Sequence edits at the interface of a nanobody designed against a Rap1a domain protein

The target is a Rap1a immunity protein domain-containing protein from Rhodobacterales.

Target sequence: MARLRSLCLAALCALTATPAPAPAPAPAQPVPLPVLAKDLLGPCQDADNDARDGFLSELECIGFIAGFVAALEVSDGPPLCLPDTNREDAIRRAYVRWVHASFSKRAKLPVGVALKAALDESFGCE

Starting nanobody (VHH), numbered sequentially along the chain: QVQLVESGGGLVQVGGSLRLSCVVSGSISSEYVIGWYRQAPGKRREMVADIFLSGRAMYAGSVKGRFTISRDNAKKTSYLQMNNVKPEDTGVYYCRLDSDGSYWGQGTQVTVSS

In silico complex, binder last:
Amino acid sequence: MARLRSLCLAALCALTATPAPAPAPAPAQPVPLPVLAKDLLGPCQDADNDARDGFLSELECIGFIAGFVAALEVSDGPPLCLPDTNREDAIRRAYVRWVHASFSKRAKLPVGVALKAALDESFGCE
Amino acid sequence: QVQLVESGGGLVQVGGSLRLSCVVSGSISSEYVIGWYRQAPGKRREMVADIFLSGRAMYAGSVKGRFTISRDNAKKTSYLQMNNVKPEDTGVYYCRLDSDGSYWGQGTQVTVSS
Repeated sequence: MARLRSLCLAALCALTATPAPAPAPAPAQPVPLPVLAKDLLGPCQDADNDARDGFLSELECIGFIAGFVAALEVSDGPPLCLPDTNREDAIRRAYVRWVHASFSKRAKLPVGVALKAALDESFGCE
Repeated sequence: QVQLVESGGGLVQVGGSLRLSCVVSGSISSEYVIGWYRQAPGKRREMVADIFLSGRAMYAGSVKGRFTISRDNAKKTSYLQMNNVKPEDTGVYYCRLDSDGSYWGQGTQVTVSS
């Protein structure tokens, strides 16, 4: 008549590895910032793709455009007459068209020069 | 000087097909973009499709899957194949060419009837 002491189980259970939570995804590699007009062209063209990669390309293209426009809005430059709706998509399409209209020359321009020129051509006020 | 002449417009029944053509004449760079725009009464002119030298195209969401743009570089001609047309496709269709500047045609009327 004695209660058995099963002493090995508590220490052994403390040594069993609980499944670690899945690690957080590895840090994303830095996305190369666009330097030349051609560097932004890929994301802005691929945004029309219906696959998941088209969505990610759209976010990359639109994010760059949105940041660029925001910077212009606080500068002393001439105002732009942007559409009331879908303005970033309209700018994306204008940019792609503008670069392709003289690709051998325009693809090598600094990206900001190219995007500003496309904005001025398509959305310059009177 | 550069001129653009659209043709192929007219009356088409809902669900039907129509093919527009744009012939480019004059001296231009070998690199250019051709596009199609349309304007319905009381609305702003809107992009329909662009086609690049490579043959890659971009479309407005409202026409994607129904319209096909193509180009024949030897003939300096662009085509817009309009399939499964809808009443909202009614309008004047303009050819546009971009190079160092932008050039527009006079337009061709497309009317979709039920």

All structures and effects of sequence changes are computed predictions, not measurements.

Round 1 makes the edit E31D in the binder's CDR1, and with it predicted binding weakens. E31 packs against target S102 and S104 and hydrogen-bonds to the F103 and S104 backbone and the S104 side chain. D31 keeps the bonds to S104 but loses the one to F103, probably because it is one carbon shorter. A new backbone hydrogen bond from binder Y59 to target D48 does not compensate.

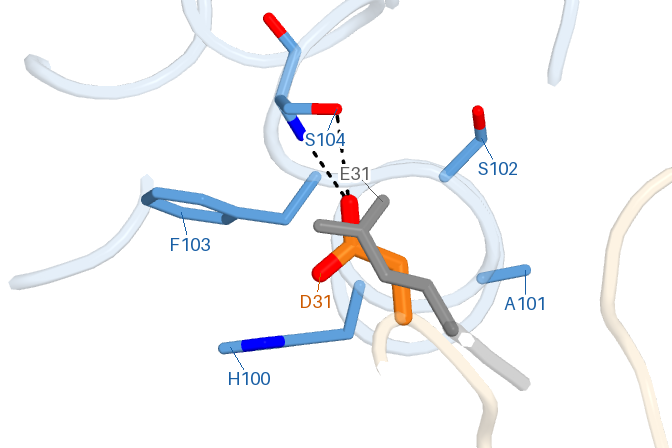
E31D beside target H100 to S104, with the old side chain gray, the new one orange and the target residues blue. Throughout, dashed lines are the polar contacts of just the one model drawn; the text goes by what most predictions agree on, which may be fewer bonds.

Round 2 combines F52T in CDR2 with S99Y in CDR3. The variant's modelled grip on the target loosens sharply. F52 rests against target V96 and H100, while S99 only grazes target A101 and R106. The variant cannot be placed reliably, so lost packing at 52 cannot be told apart from added bulk at 99.

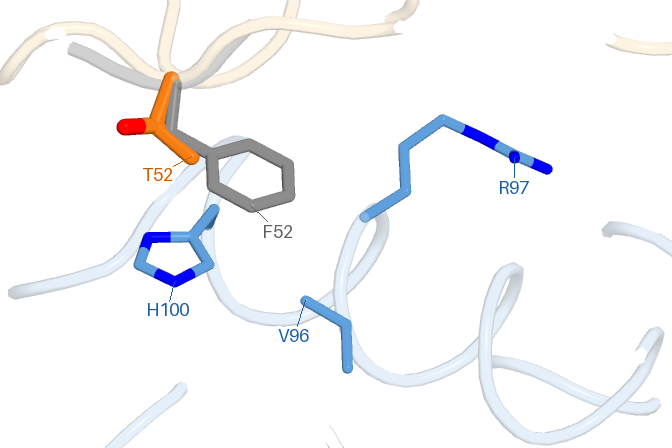
F52T near target V96, R97 and H100, overlaid on the earlier pose.

Round 3 pairs Y32K in CDR1 with S102D in CDR3. Following these edits, the nanobody is predicted to bind far more weakly. Binder Y32 and S102 only brush target A101 and E121, respectively, so the contacts do little to explain why no clear binding mode remains. The new aspartate may repel E121.

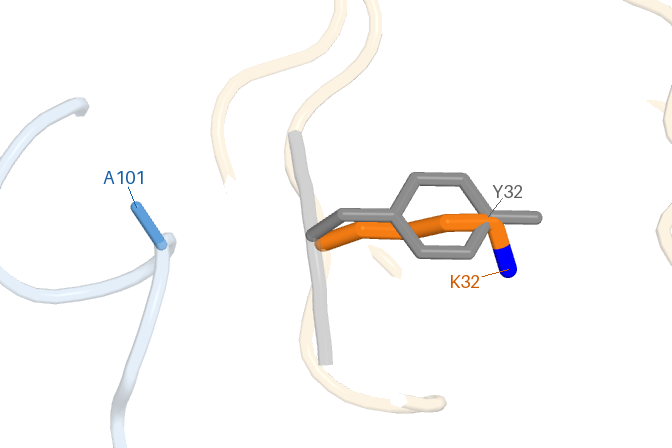
Y32K beside target A101.

Round 4 tests F52L alone, and under it computed affinity goes down steeply. The aromatic ring lying against target V96 and H100 gives way to a smaller, branched side chain, and no dependable complex results. In this sequence background, the interface appears to rely on the ring's packing.

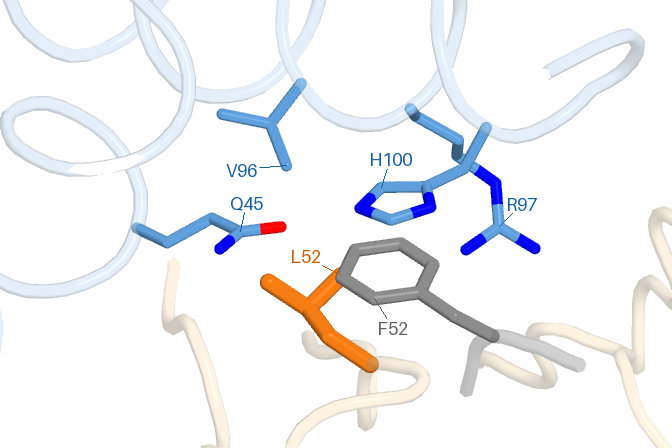
F52L with target Q45, V96, R97 and H100.

Round 5 introduces E31H, after which expected binding is greatly reduced. The variant's position on the target is uncertain. Histidine lacks the carboxylate of E31 and presumably cannot reproduce its hydrogen bonds to target F103 and S104.

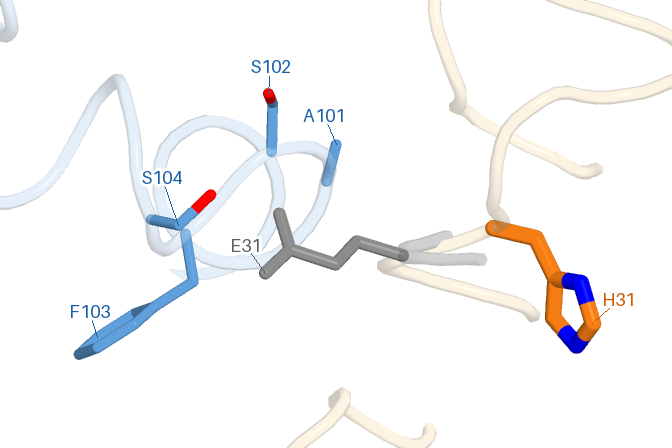
E31H near target A101 to S104, overlaid on the earlier pose.

Round 6 joins E31H to D50Q in CDR2. In terms of predicted binding, this is a long step backward from the running best. Neutral glutamine cannot keep the salt bridge from binder D50 to target R97, and the variant finds no settled pose. Since E31H is very damaging alone, the cost of D50Q is unknown.

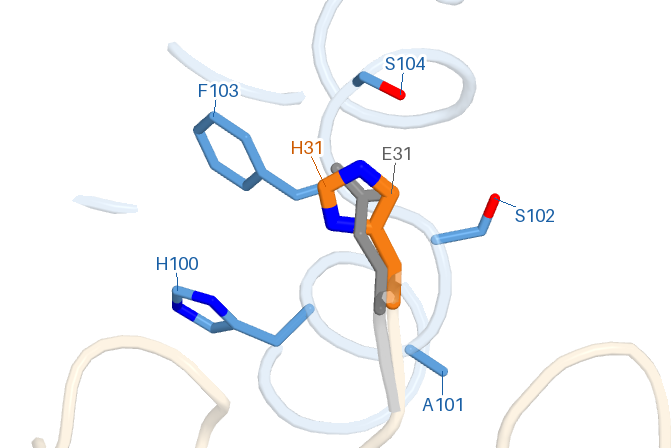
E31H near target H100 to S104, superimposed on the earlier pose.

Round 7 makes two CDR2 edits, F52W and Y59E, and with them modelled binding weakens greatly. Beforehand, F52 contacts target V96 and H100, and the Y59 backbone hydrogen-bonds to target R93. Afterwards no contacts can be assigned with confidence. Tryptophan may be too large, or the tyrosine may help position its stretch of backbone.

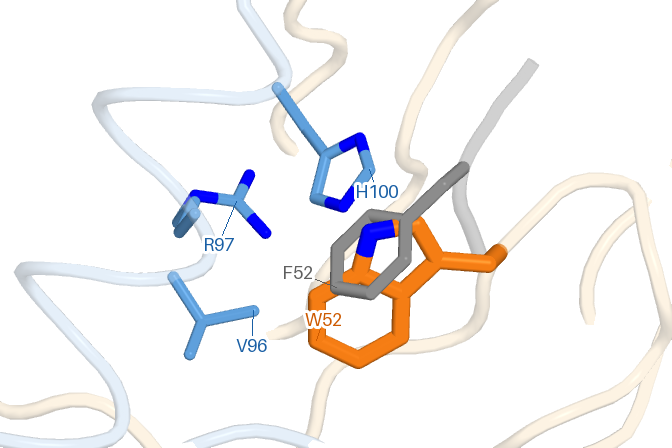
F52W with target V96, R97 and H100.

Round 8 couples F52T with D98V in CDR3. The predicted grip on the target loosens severely. Valine cannot form the salt bridge that D98 makes with target R97, and threonine offers target V96 and H100 less surface than phenylalanine. Either could explain the lack of a well-defined complex.

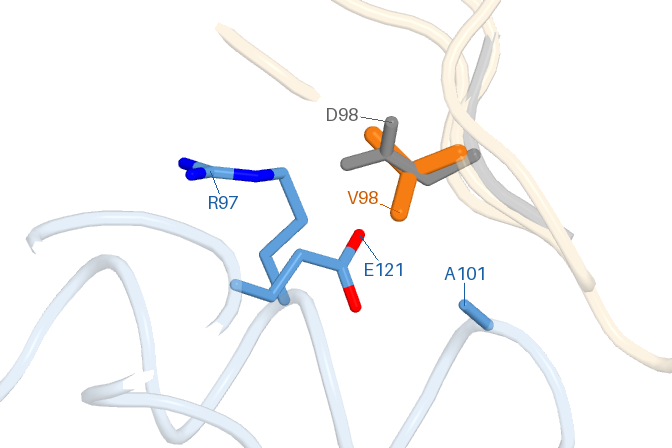
D98V near target R97, A101 and E121, overlaid on the earlier pose.

Round 9 applies E31K and D98L, following which the nanobody is expected to bind much more weakly. Two carboxylates go at once, one bonded to target F103 and S104 and the other paired with target R97. No reliable pose emerges, and the two losses cannot be separated.

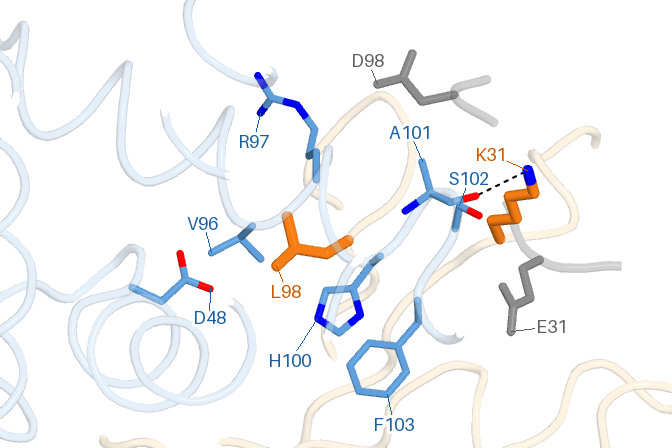
E31K and D98L with target residues including R97, A101, S102 and F103.

Round 10 combines R56F in CDR2 with D98S. Under these edits, predicted affinity goes up. F56 gives up the arginine's salt bridge to target D46 and hydrogen bond to the Q45 backbone, and lies against target Q45 and D48. S98 loses the salt bridge to target R97 and only skims R97 and A101. Meanwhile, binder F52 gains packing against target R97, and binder D100 gains a hydrogen bond to target S102. The new contacts apparently outweigh two lost salt bridges, though neither edit can be credited alone. The variant replaces the starting design as the running best.

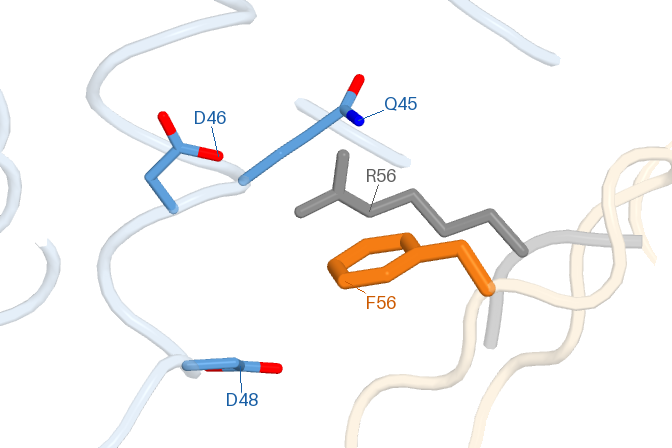
R56F beside target Q45, D46 and D48.

Round 11 repeats F52L on this new background, and computed binding improves. L52 packs against only target H100, where F52 also reaches V96 and R97, and binder K64 loses its hydrogen bond to the target D48 backbone. These contacts do not explain the gain. The contrast with round 4 suggests that the preferred side chain at 52 depends on position 56, position 98 or both. F52L is carried forward.

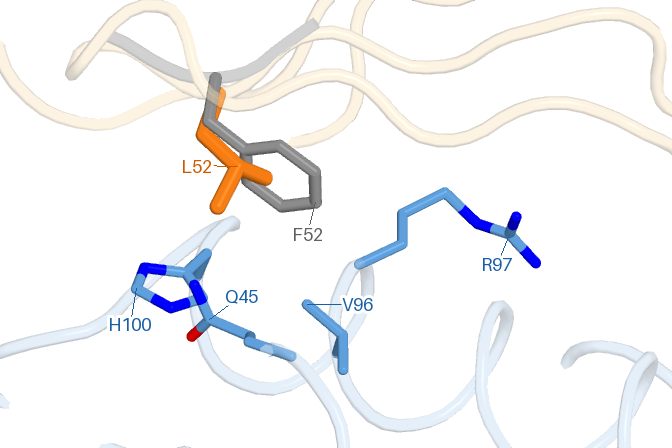
F52L beside target Q45, V96, R97 and H100.

Round 12 tests D50W with Y59E. For modelled binding, the pair is a major setback from the running best. Binder D50 packs against target R97 and forms a salt bridge with it, whereas Y59 now scarcely reaches target R93. The variant has no trustworthy placement. Replacing the charge partner of R97 with a bulky ring is a plausible cause, but Y59E may contribute.

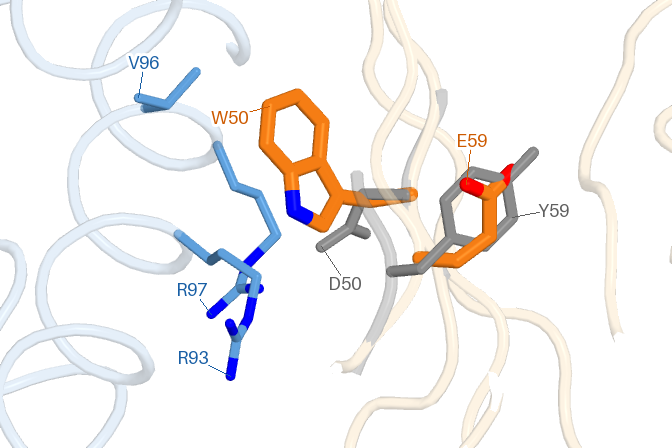
D50W and Y59E near target R93, V96 and R97, overlaid on the earlier pose.

Round 13 brings in E31R and F56I, and with them predicted binding weakens drastically. Arginine reverses the charge facing target S102 to S104, and isoleucine removes the flat ring lying against target Q45 and D48. The complex is left undefined. This fits the other replacements of E31, although F56I is not tested alone.

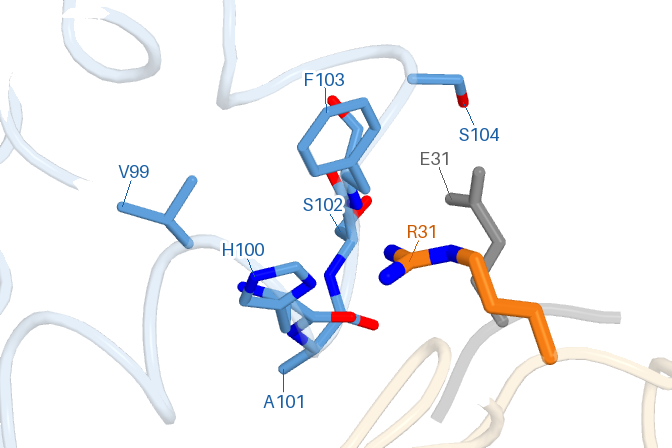
E31R near target V99 to S104, superimposed on the earlier pose.

Round 14 makes the adjacent CDR3 edits S98Q and S99I. The variant's computed grip loosens. Where the serines make only glancing contact, Q98 hydrogen-bonds to target R97 and packs against R97 and A101, and the I99 backbone bonds to target S102 and R106. Binder E31 gains a backbone bond to target S102 but stops packing against F103. The added contacts bring no benefit, perhaps because the larger side chains disturb the neighbouring fit.

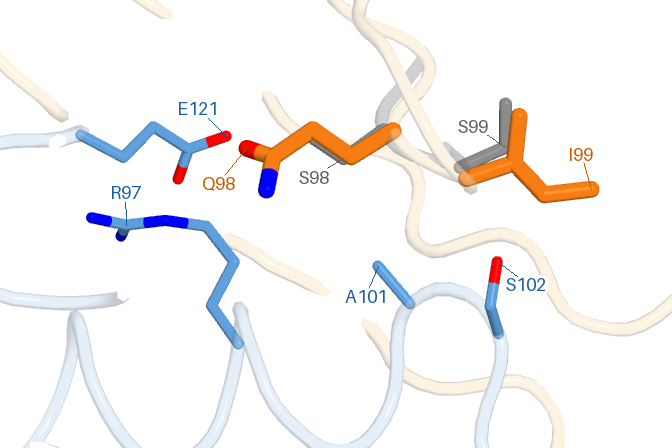
S98Q and S99I with target R97, A101, S102 and E121.

Round 15 pairs Y59Q with D100W in CDR3. Following these edits, the nanobody is predicted to bind far more weakly. Position 59 stays in marginal contact with target R93. D100 has a hydrogen bond to target S102 and a salt bridge with target K105, while W100 merely rests against K105. Losing an acid beside this basic patch is the likelier cause, though the edits are not separated.

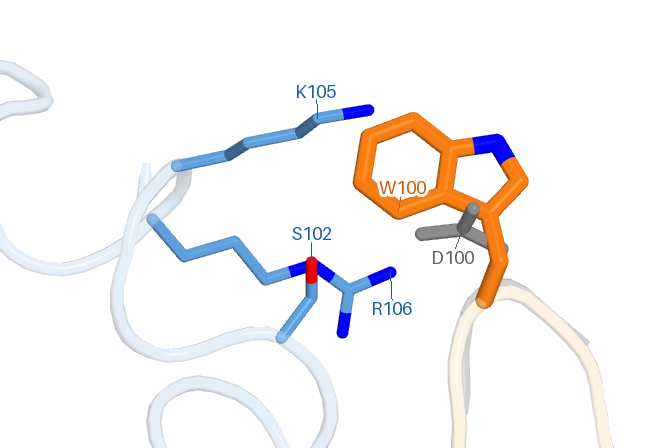
D100W beside target S102, K105 and R106.

Round 16 combines S29P in CDR1 with M58Q in CDR2. In terms of expected binding, this is an improvement over the running best. Q58 keeps the methionine's packing against target R93 and V96, and its amide adds a hydrogen bond to the R93 backbone. Binder K64 regains its bond to the target D48 backbone, and binder D100 adds a salt bridge with target R106. Position 29 has no lasting target contact before or after, but proline may stiffen the loop, so either edit could contribute. Both are kept.

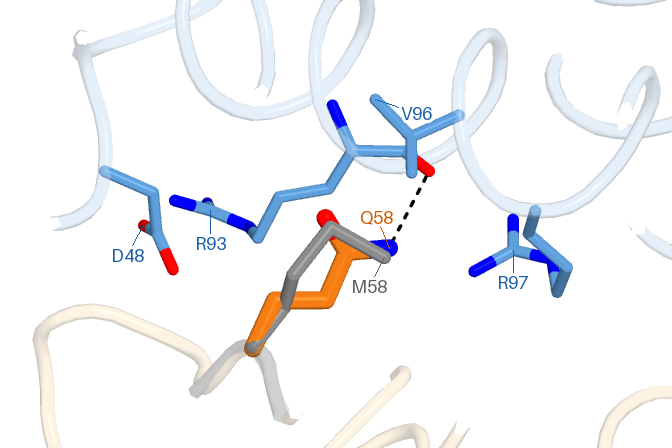
M58Q with target D48, R93, V96 and R97.

Round 17 tests A57I in CDR2 with R96K in CDR3, under which predicted affinity holds about steady. I57 loses the alanine's faint contact with target D48. Like the arginine, K96 forms a salt bridge with target E121 while sitting near the like-charged target R97, which may explain the tolerance. New contacts from binder F56, D100 and S102 to target V96, R106 and E121, respectively, yield no clear gain, and the edits are not kept.

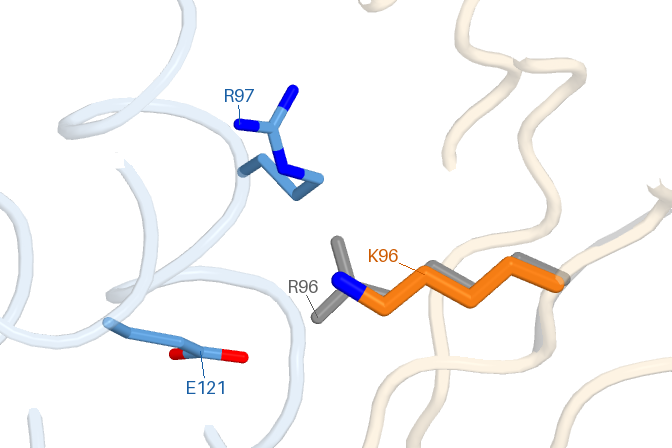
R96K beside target R97 and E121.

The best design overall comes from round 16. It carries S29P, F52L, R56F, M58Q and D98S, and is predicted to bind far better than the starting design, with a confidently modelled interface.

Final sequence: QVQLVESGGGLVQVGGSLRLSCVVSGSIPSEYVIGWYRQAPGKRREMVADILLSGFAQYAGSVKGRFTISRDNAKKTSYLQMNNVKPEDTGVYYCRLSSDGSYWGQGTQVTVSS

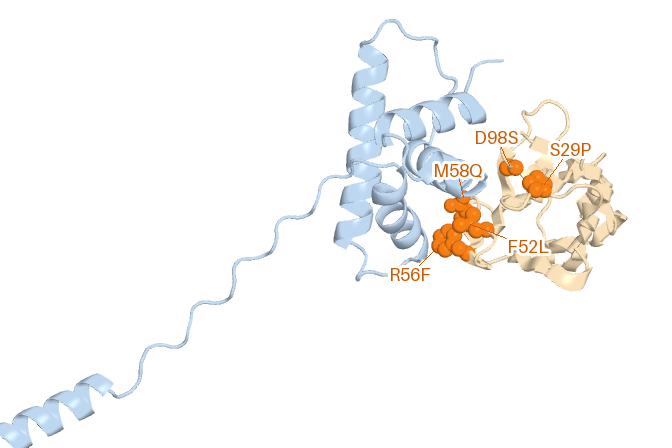
The final complex, with the target pale blue, the binder pale orange and the side chains that differ from the start as orange spheres.

Against this target, the predictions favor acidic side chains at three binder positions: E31 against target F103 and S104, D50 against target R97, and D100 against target S102, K105 and R106. The evidence is firmest for glutamate at 31, where even aspartate fares worse; positions 50 and 100 change only in paired edits. Binder V33 and Y37, both unedited, add packing and a hydrogen bond at target R97, and either arginine or lysine at binder 96 pairs with target E121.

In CDR2, the predictions favor a hydrophobic side chain at 52 against target H100, phenylalanine at 56 against target Q45, and glutamine at 58 for both packing and hydrogen bonding at target R93. Leucine at 52 is favored only once F56 and S98 are present, and Q58 is tested only alongside P29. The predictions disfavor removing any of the three acids and, on the evidence of paired edits, replacing binder Y59, charging binder 32 and 102 together, or enlarging both binder serines at 98 and 99.